The target is bacterial thioredoxin.

Target sequence: MVQLTRENFDEEVTEAVGRVLVDFWGPGCGPCRVMESVLEAVAARHPEVKVAQLDVAEHPDIAWAFRIVSVPTLLLFRDGVPVGEIVGAVPASRVEKLLAAA

Starting nanobody, numbered sequentially along the chain: QVQLQESGGGLVQAGGSLRLSCAASGTLSGDNIMGWYRQAPGKEREFVAAIFSNGITLYADSVKGRFTISRDNAKNTVYLQMNSLKPEDTAVYYCAVIDADTETGEKYEYWGQGTQVTVSS

This is the structural model for those sequences.
């Protein structure tokens, strides 16, 4: 999975063509580790979707800009635009539904 | 509607401490983040610190180790303990909240009026 930073966020997400699924996570977050495992499985089934992660403690300005109010939060981007959101740890089937709707 | 009221600003000598408070009136619906930004004269507003409702804290590099953010969820109040203050910490400090409505999922961003912190050398 792509590790997002302030330096690569535009290239990897906002300027990217296609779908990008971004996992906003933070240290000390048990549900965030559960979601990472779910996302590894989803990424294996969807090679056409870029799956990326952002540490909100290292990049609080980005987390605030995207109005992240809890972790984990998934944002789905299509062609650089947020088109869907899942708050909290969820099964892979919920992530699959988000991808299908976009 | 939510209104934010800051308090605790003032004049302090370098090396001193201040504690800012910000109380949110009205009802916060559930998931929210509360935090502080600051703006010095002639500069852009910059992030200082934030805290999620579950207690996870975020800090700007410039304040790590000197500032501590905390919150009282029962009072919908966020606090910023500022220790080892430096003249470069002089700014208007703004409280900010992003609240997600648990029923609709809509997010609302609220800002306080600001409180002046002045650190003299």

None of these binders was made or tested, so every structure and effect on binding described here is a prediction.

## Design 1: I56M/A100R

The binder's Ile56, in CDR2, grazed target Pro27, Cys29 and Val71, while Ala100, in CDR3, just reached target Val69. The mutations were predicted to strengthen binding and became the running best. Met56 settled against target Gly26 and Val71. Arg100 lay on Val69 and Val87 and formed a salt bridge with Glu85. Arginine probably suits this spot because its hydrocarbon stem can cover the valines while its charged tip meets the acid.

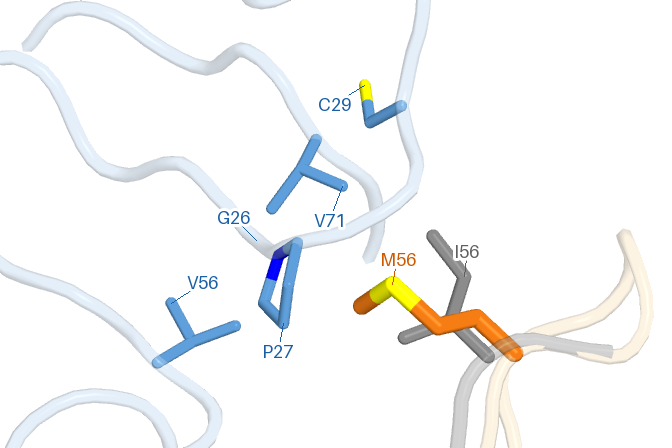
I56M near target Gly26, Pro27, Cys29 and Val71, with the old side chain gray, the new one orange and target residues blue. Throughout, dashed lines are the polar contacts of just the one model drawn; only those that persist from model to model count as bonds in the text.

## Design 2: G35F/V97L

Gly35 in CDR1 and Val97 in CDR3 both brushed the target's helical Trp64. Replacing them was predicted to be very damaging. Phe35 packed against the tryptophan, but the binder's Ile33 lost its contact there, and Leu97 made no steady contact. The added ring may have crowded an already occupied space.

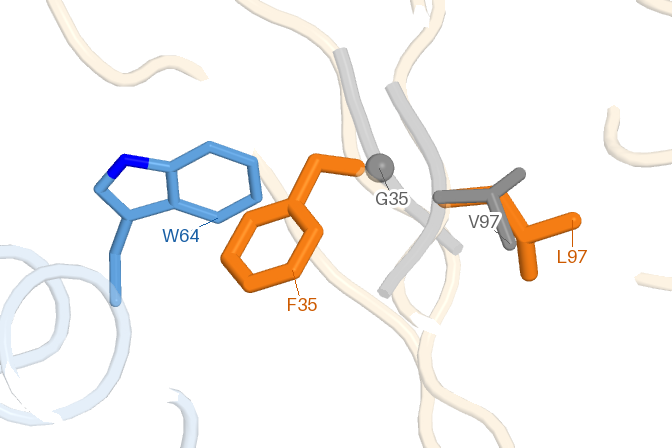
G35F/V97L beside target Trp64.

## Design 3: D31M/F52M

Asp31 in CDR1 skimmed target Val69 and Ser70, and Phe52 in CDR2 rested on target Val56, Val69 and Ser70. Two methionines were predicted to be advantageous, giving a new running best. Met31 covered Val69 and Val87, while Met52 lay along the target loop from Ile68 to Val71. Flexible, nonpolar side chains plausibly fit this greasy surface, though the credit cannot be divided.

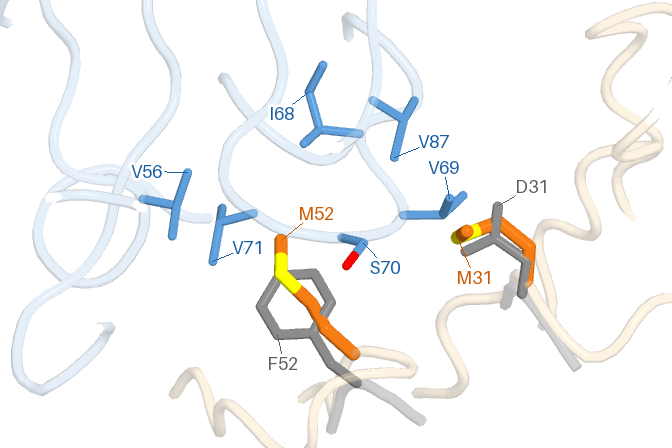
F52M/D31M with target Val56, Ile68 to Val71, and Val87.

## Design 4: G30S/T57P

Neither Gly30 in CDR1 nor Thr57 in CDR2 had a steady hold on the target. Predicted binding stayed about the same, and the pair was not kept. The new residues also stayed off the surface. The binder's Ala50 gained a contact with target Trp64, without evident benefit.

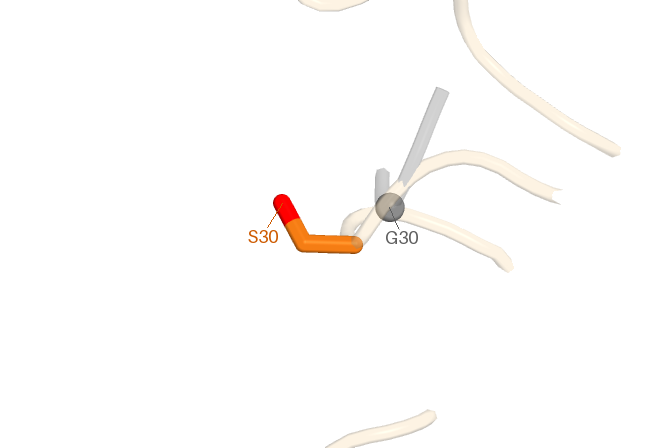
G30S, with no target residue close enough to draw.

## Design 5: N32Y/I98F

In CDR1, Asn32 lightly touched target Val69, and in CDR3, Ile98 packed against target Trp64, Arg67 and Val69. The aromatic replacements were predicted to weaken binding. Tyr32 still only grazed Val69, and Phe98 lost it. The binder's Lys107 also dropped a backbone hydrogen bond to Arg67, and other contacts shifted, suggesting that the added bulk altered how the nanobody sat.

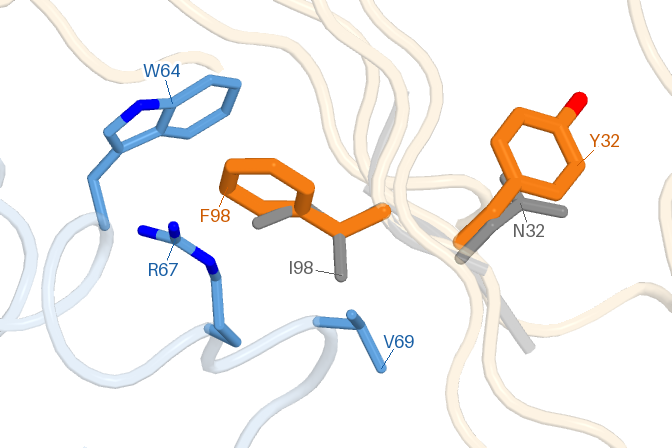
I98F/N32Y near target Trp64, Arg67 and Val69.

## Design 6: N32M/Y108W

The binder's Asn32 sat at the edge of target Val69, and CDR3's Tyr108 at the edge of target Arg67. The mutations were predicted to be tolerated, with no gain, so the running best stood. Met32 remained marginal and Trp108 had no steady contact, so the extra hydrophobic surface apparently found little to cover.

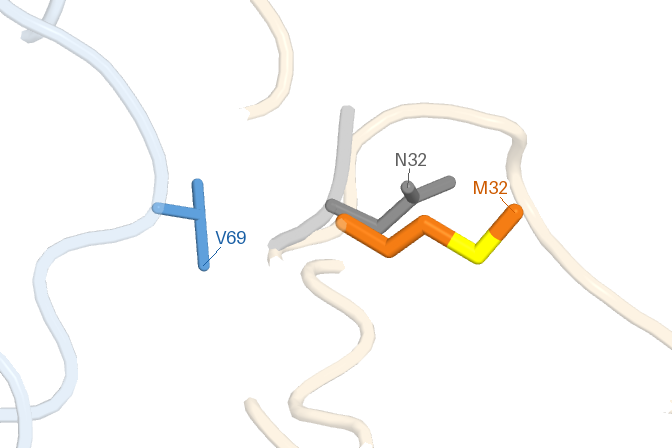
N32M next to target Val69.

## Design 7: I33K/R100G

Ile33 in CDR1 bridged target Trp64 and Val69, while Arg100 covered target Val69 and Val87 and paired with Glu85. Predicted binding weakened sharply. Lys33 kept the packing and added a hydrogen bond to the backbone of target Ile68, but Gly100 made no steady contact. Losing arginine's interactions and placing a charge among nonpolar residues could both have hurt.

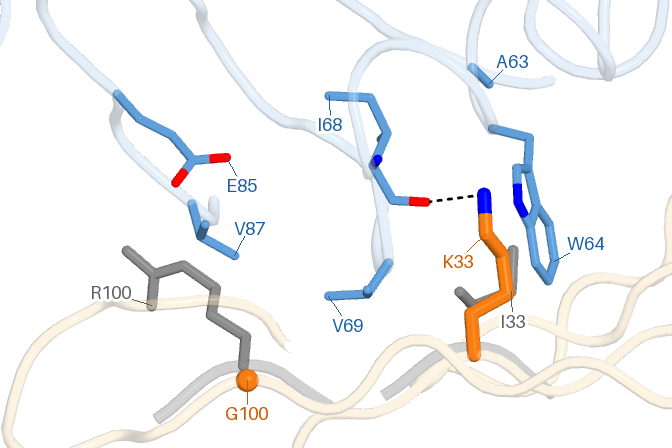
I33K/R100G with target Trp64, Ile68, Val69, Glu85 and Val87.

## Design 8: S53E/K107D

Ser53 in CDR2 brushed target Val69. Lys107 in CDR3 packed and hydrogen-bonded with target Arg67 and formed a salt bridge with Glu85. The two acids were predicted to be damaging. Glu53 had no steady contact, and Asp107 retained only the packing on Arg67. Reversing the charge near Glu85 was a likely cost, even with a target arginine close by.

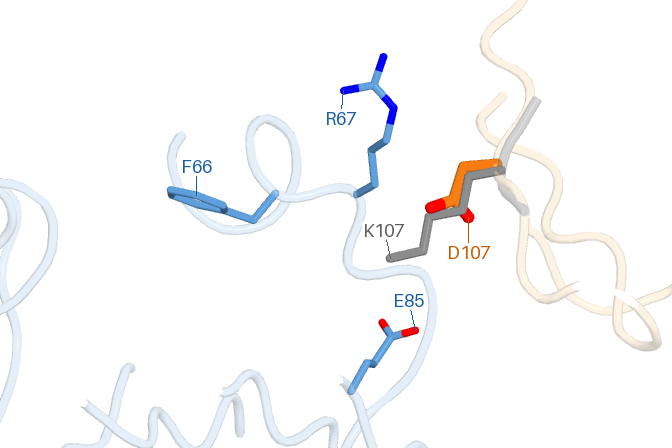
K107D near target Phe66, Arg67 and Glu85.

## Design 9: A96K/R100L

CDR3's Ala96 sat against target Trp64, and Arg100 engaged target Val69, Val87 and Glu85. This pair was predicted to weaken binding. Lys96 still touched Trp64, and Leu100 covered both valines but could not form the salt bridge. That suggests the charge at 100 matters, although a lysine beside the tryptophan may share the blame.

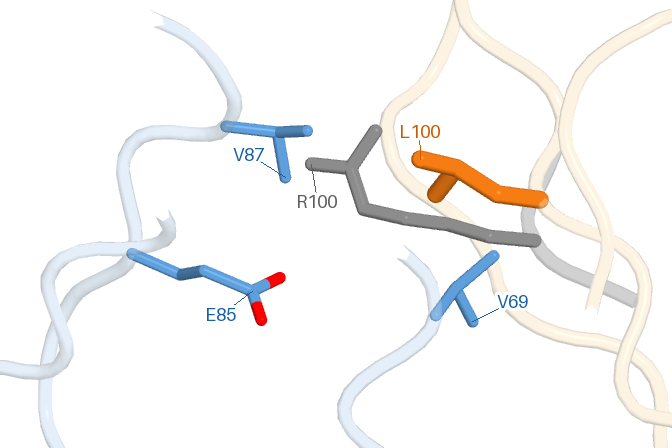
R100L with target Val69, Glu85 and Val87.

## Design 10: S53G/T57P

Within CDR2, Ser53 barely reached target Val69 and Thr57 had no steady target contact. The mutations were predicted to strengthen binding and became the running best. Neither new residue held the target. The binder's Ala50 met Trp64, but it had also done so in designs that did not improve, so contacts do not explain the gain. Since T57P was neutral alongside G30S, Gly53 may have helped the loop adopt a better shape.

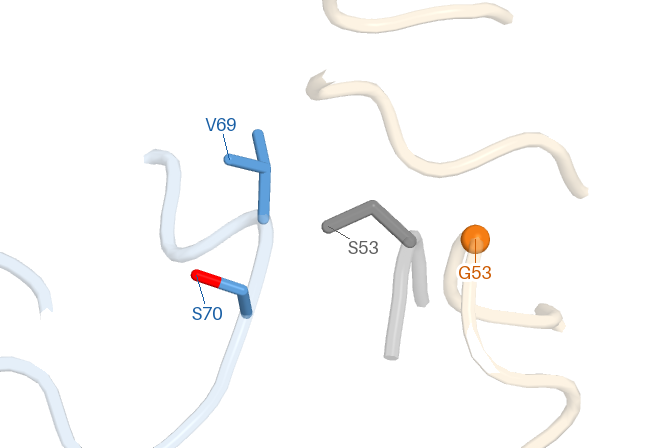
S53G near target Val69 and Ser70.

## Design 11: M34L/L58K

Met34 in CDR1 grazed target Trp64, while Leu58 in CDR2 covered target Val56, Ala57 and Pro60. The change was predicted to be severely damaging, and the nanobody no longer had a reliable modelled position on the target. That leaves no contacts to interpret. Lysine may suit the nonpolar patch poorly, or Leu34 may disturb the nanobody's core, where this position usually points.

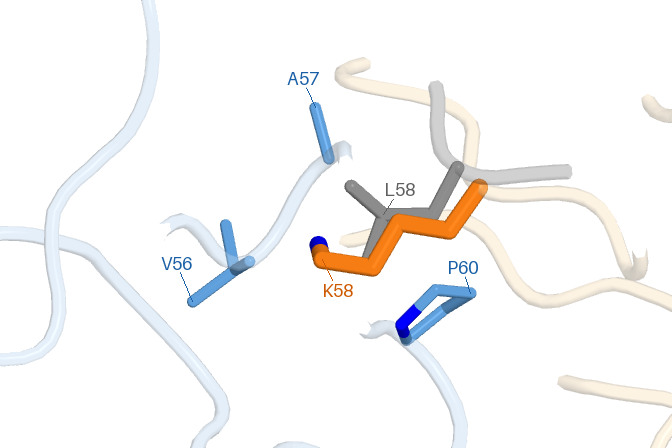
L58K with target Val56, Ala57 and Pro60.

## Design 12: N32M/R100G

The binder's Asn32 skimmed target Val69, while Arg100 held target Val69, Val87 and Glu85. A large loss of binding was predicted. Met32 stayed peripheral, and Gly100 gave up all of arginine's contacts. Because N32M was tolerated in design 6, removing Arg100 is the likely cause.

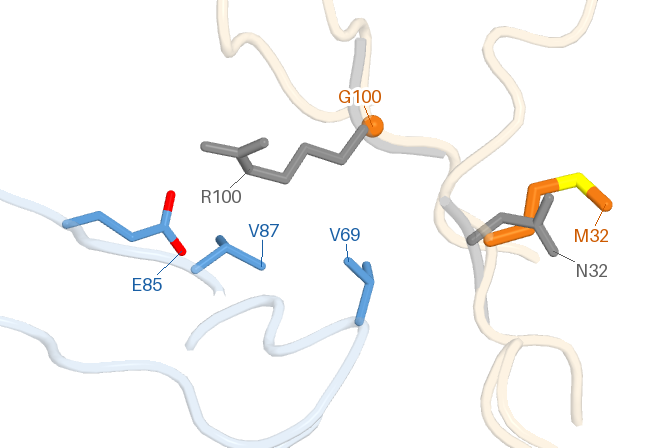
R100G/N32M near target Val69, Glu85 and Val87.

## Design 13: M52I/A96M

The binder's Met52 lay along target Val69, Ser70 and Val71, and Ala96 touched target Trp64. The mutations were predicted to weaken binding greatly. Both new residues kept those partners, and hydrogen bonds appeared elsewhere. However, the binder's Ile33 and Ala50 lost Trp64, and Leu58 lost Ala57. A larger residue at 96 may have displaced its neighbors, though branched Ile52 could also have contributed.

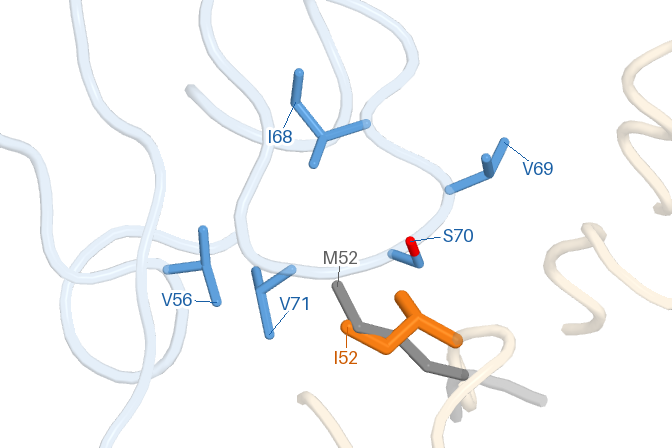
M52I with target Val56 and Ile68 to Val71.

## Design 14: G35I/M52H

The binder's Gly35 lay just within reach of target Trp64, and Met52 rested on target Val69 to Val71. The pair was predicted to be highly damaging, with no trustworthy bound arrangement. As with Phe35, bulk near Trp64 is a plausible problem, but the more polar His52 cannot be ruled out.

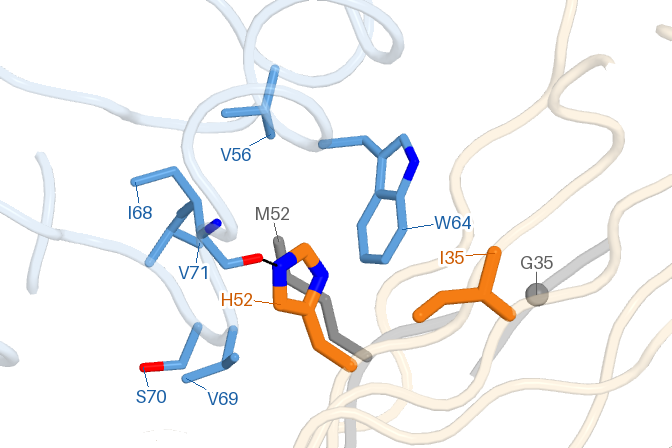
M52H/G35I with target Val56, Trp64 and Ile68 to Val71.

## Design 15: M31S/I33M

In CDR1, Met31 covered target Val69 and Val87, and Ile33 contacted target Trp64 and Val69. Binding was predicted to weaken. Met33 preserved isoleucine's partners, whereas Ser31 lost Val87 and only brushed Val69. Serine is probably too short and polar to cover the two valines.

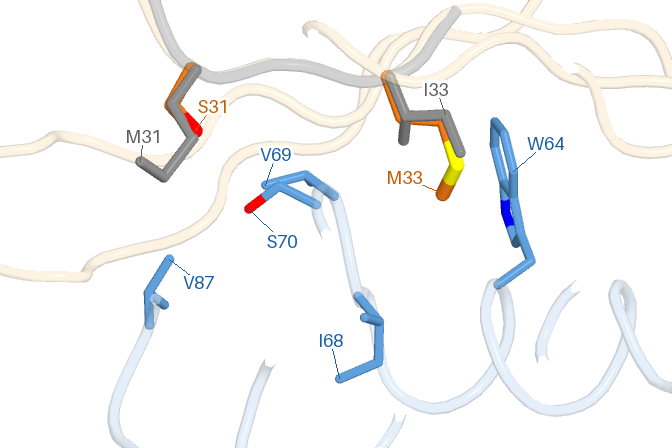
I33M/M31S with target Trp64, Val69 and Val87.

## Design 16: L58S/Y59F

CDR2's Leu58 packed against target Val56, Ala57 and Pro60, with Tyr59 grazing the last two. These mutations were predicted to leave binding essentially unchanged and were not carried forward. Ser58 retained only Pro60, which Phe59 lightly touched. Leucine's broader coverage therefore seems dispensable, and its loss alone is unlikely to explain design 11.

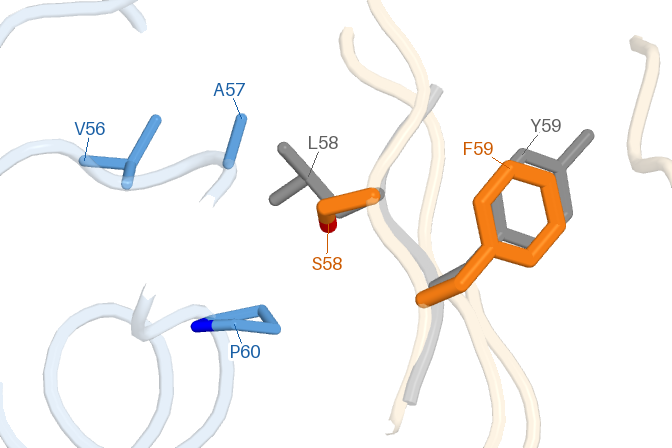
L58S/Y59F beside target Val56, Ala57 and Pro60.

## Design 17: V97Y/I98L

In CDR3, Val97 brushed target Trp64, and Ile98 sat among target Trp64, Arg67 and Val69. Predicted binding fell steeply. Leu98 kept the same partners and Tyr97 had no steady contact, so the contacts explain little. Enlarging residue 97 may have disturbed the base of the loop.

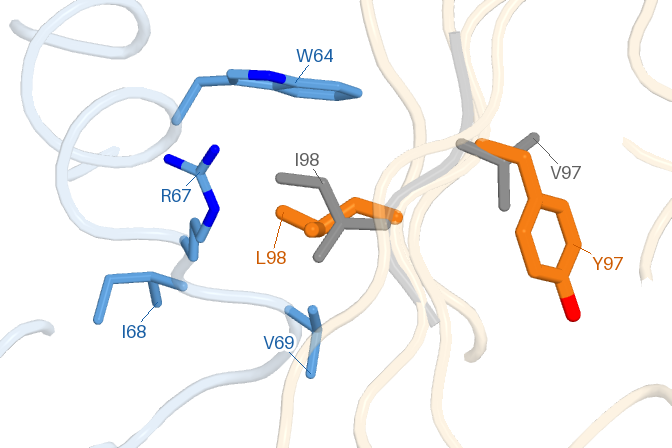
I98L/V97Y near target Trp64 and Arg67 to Val69.

## Design 18: A96L/V97L

The binder's Ala96 packed on target Trp64, which Val97 touched only lightly. Two leucines were predicted to be very damaging. Leu96 still met the tryptophan, Leu97 had no steady contact, and the binder's Leu58 lost target Ala57. Every design that enlarged 96 or 97 fared worse, which hints at limited room, although none tested either position alone.

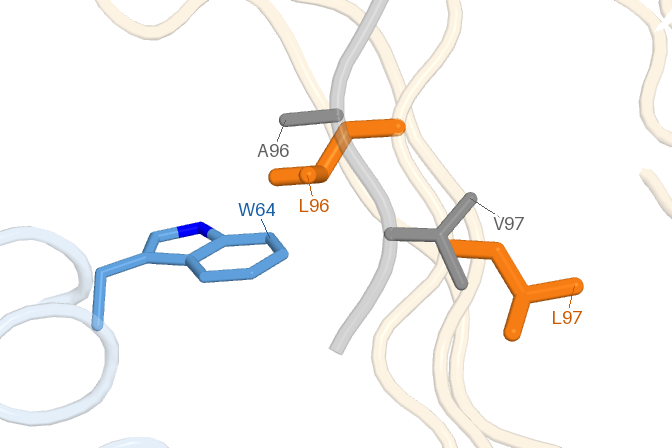
A96L/V97L beside target Trp64.

## Design 19: M34L/E109W

The binder's Met34 grazed target Trp64, and CDR3's Glu109 formed a salt bridge with target Arg67. The mutations were predicted to weaken binding substantially. Trp109 packed on Trp64 and Arg67 at the expense of the charge pair, and Leu34 made no steady contact. The lost salt bridge may have mattered, but M34L also appeared in design 11 and could be harmful itself.

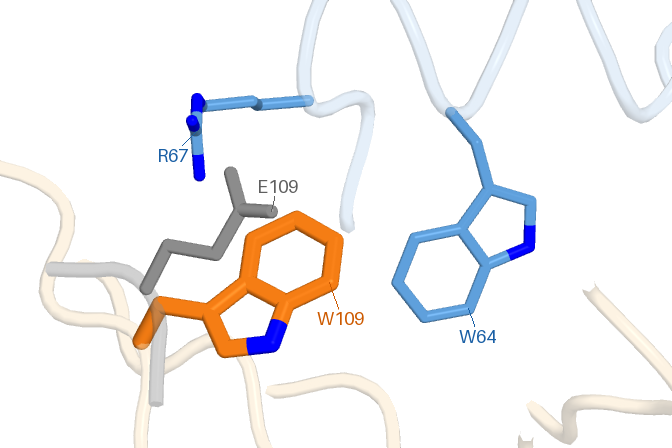
E109W with target Trp64 and Arg67.

## What this target wants

Design 10 was the best overall, carrying D31M/F52M/S53G/I56M/T57P/A100R. It was predicted to bind much more strongly than the starting nanobody, with a confidently modelled interface.

Final sequence: QVQLQESGGGLVQAGGSLRLSCAASGTLSGMNIMGWYRQAPGKEREFVAAIMGNGMPLYADSVKGRFTISRDNAKNTVYLQMNSLKPEDTAVYYCAVIDRDTETGEKYEYWGQGTQVTVSS

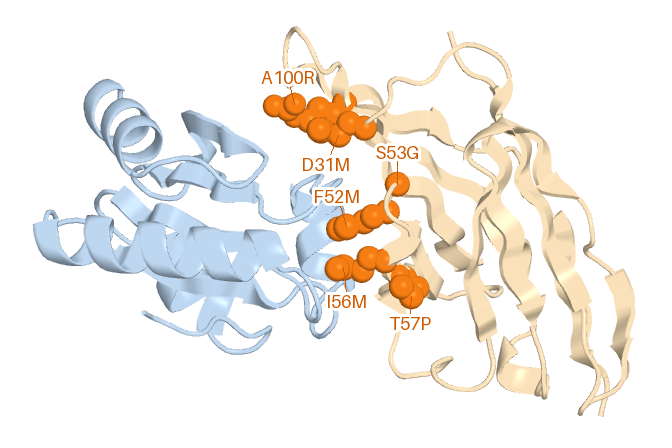
The final complex, with the target pale blue, the binder pale orange and side chains that differ from the start as orange spheres.

The predictions favor a closely fitted nonpolar surface around target Trp64 and Val69. The binder's Ile33 and Ile98 touch both, while Tyr37, Ala50 and Ala96 complete the tryptophan's surroundings. Flexible methionines suit binder positions 31, 52 and 56, which between them cover target Gly26, Val69 to Val71, and Val87. Nearby, Gly53 and Pro57 were favored together without directly holding the target.

Matching charges are favored too, with the binder's Arg100 and Lys107 facing target Glu85, and Glu109 facing Arg67. Arg100 has the strongest support, and it supplies both packing and charge. The binder's Phe47 and Leu58 cover target Pro60, though 58 also accepted serine.

Because the mutations came in pairs, most individual preferences remain inferences. The predictions argue against enlarging binder residues 35, 96 or 97, replacing Met34 with leucine, shortening Met31 or giving up the salt bridges. New contacts with Trp64 did not by themselves signal a better design.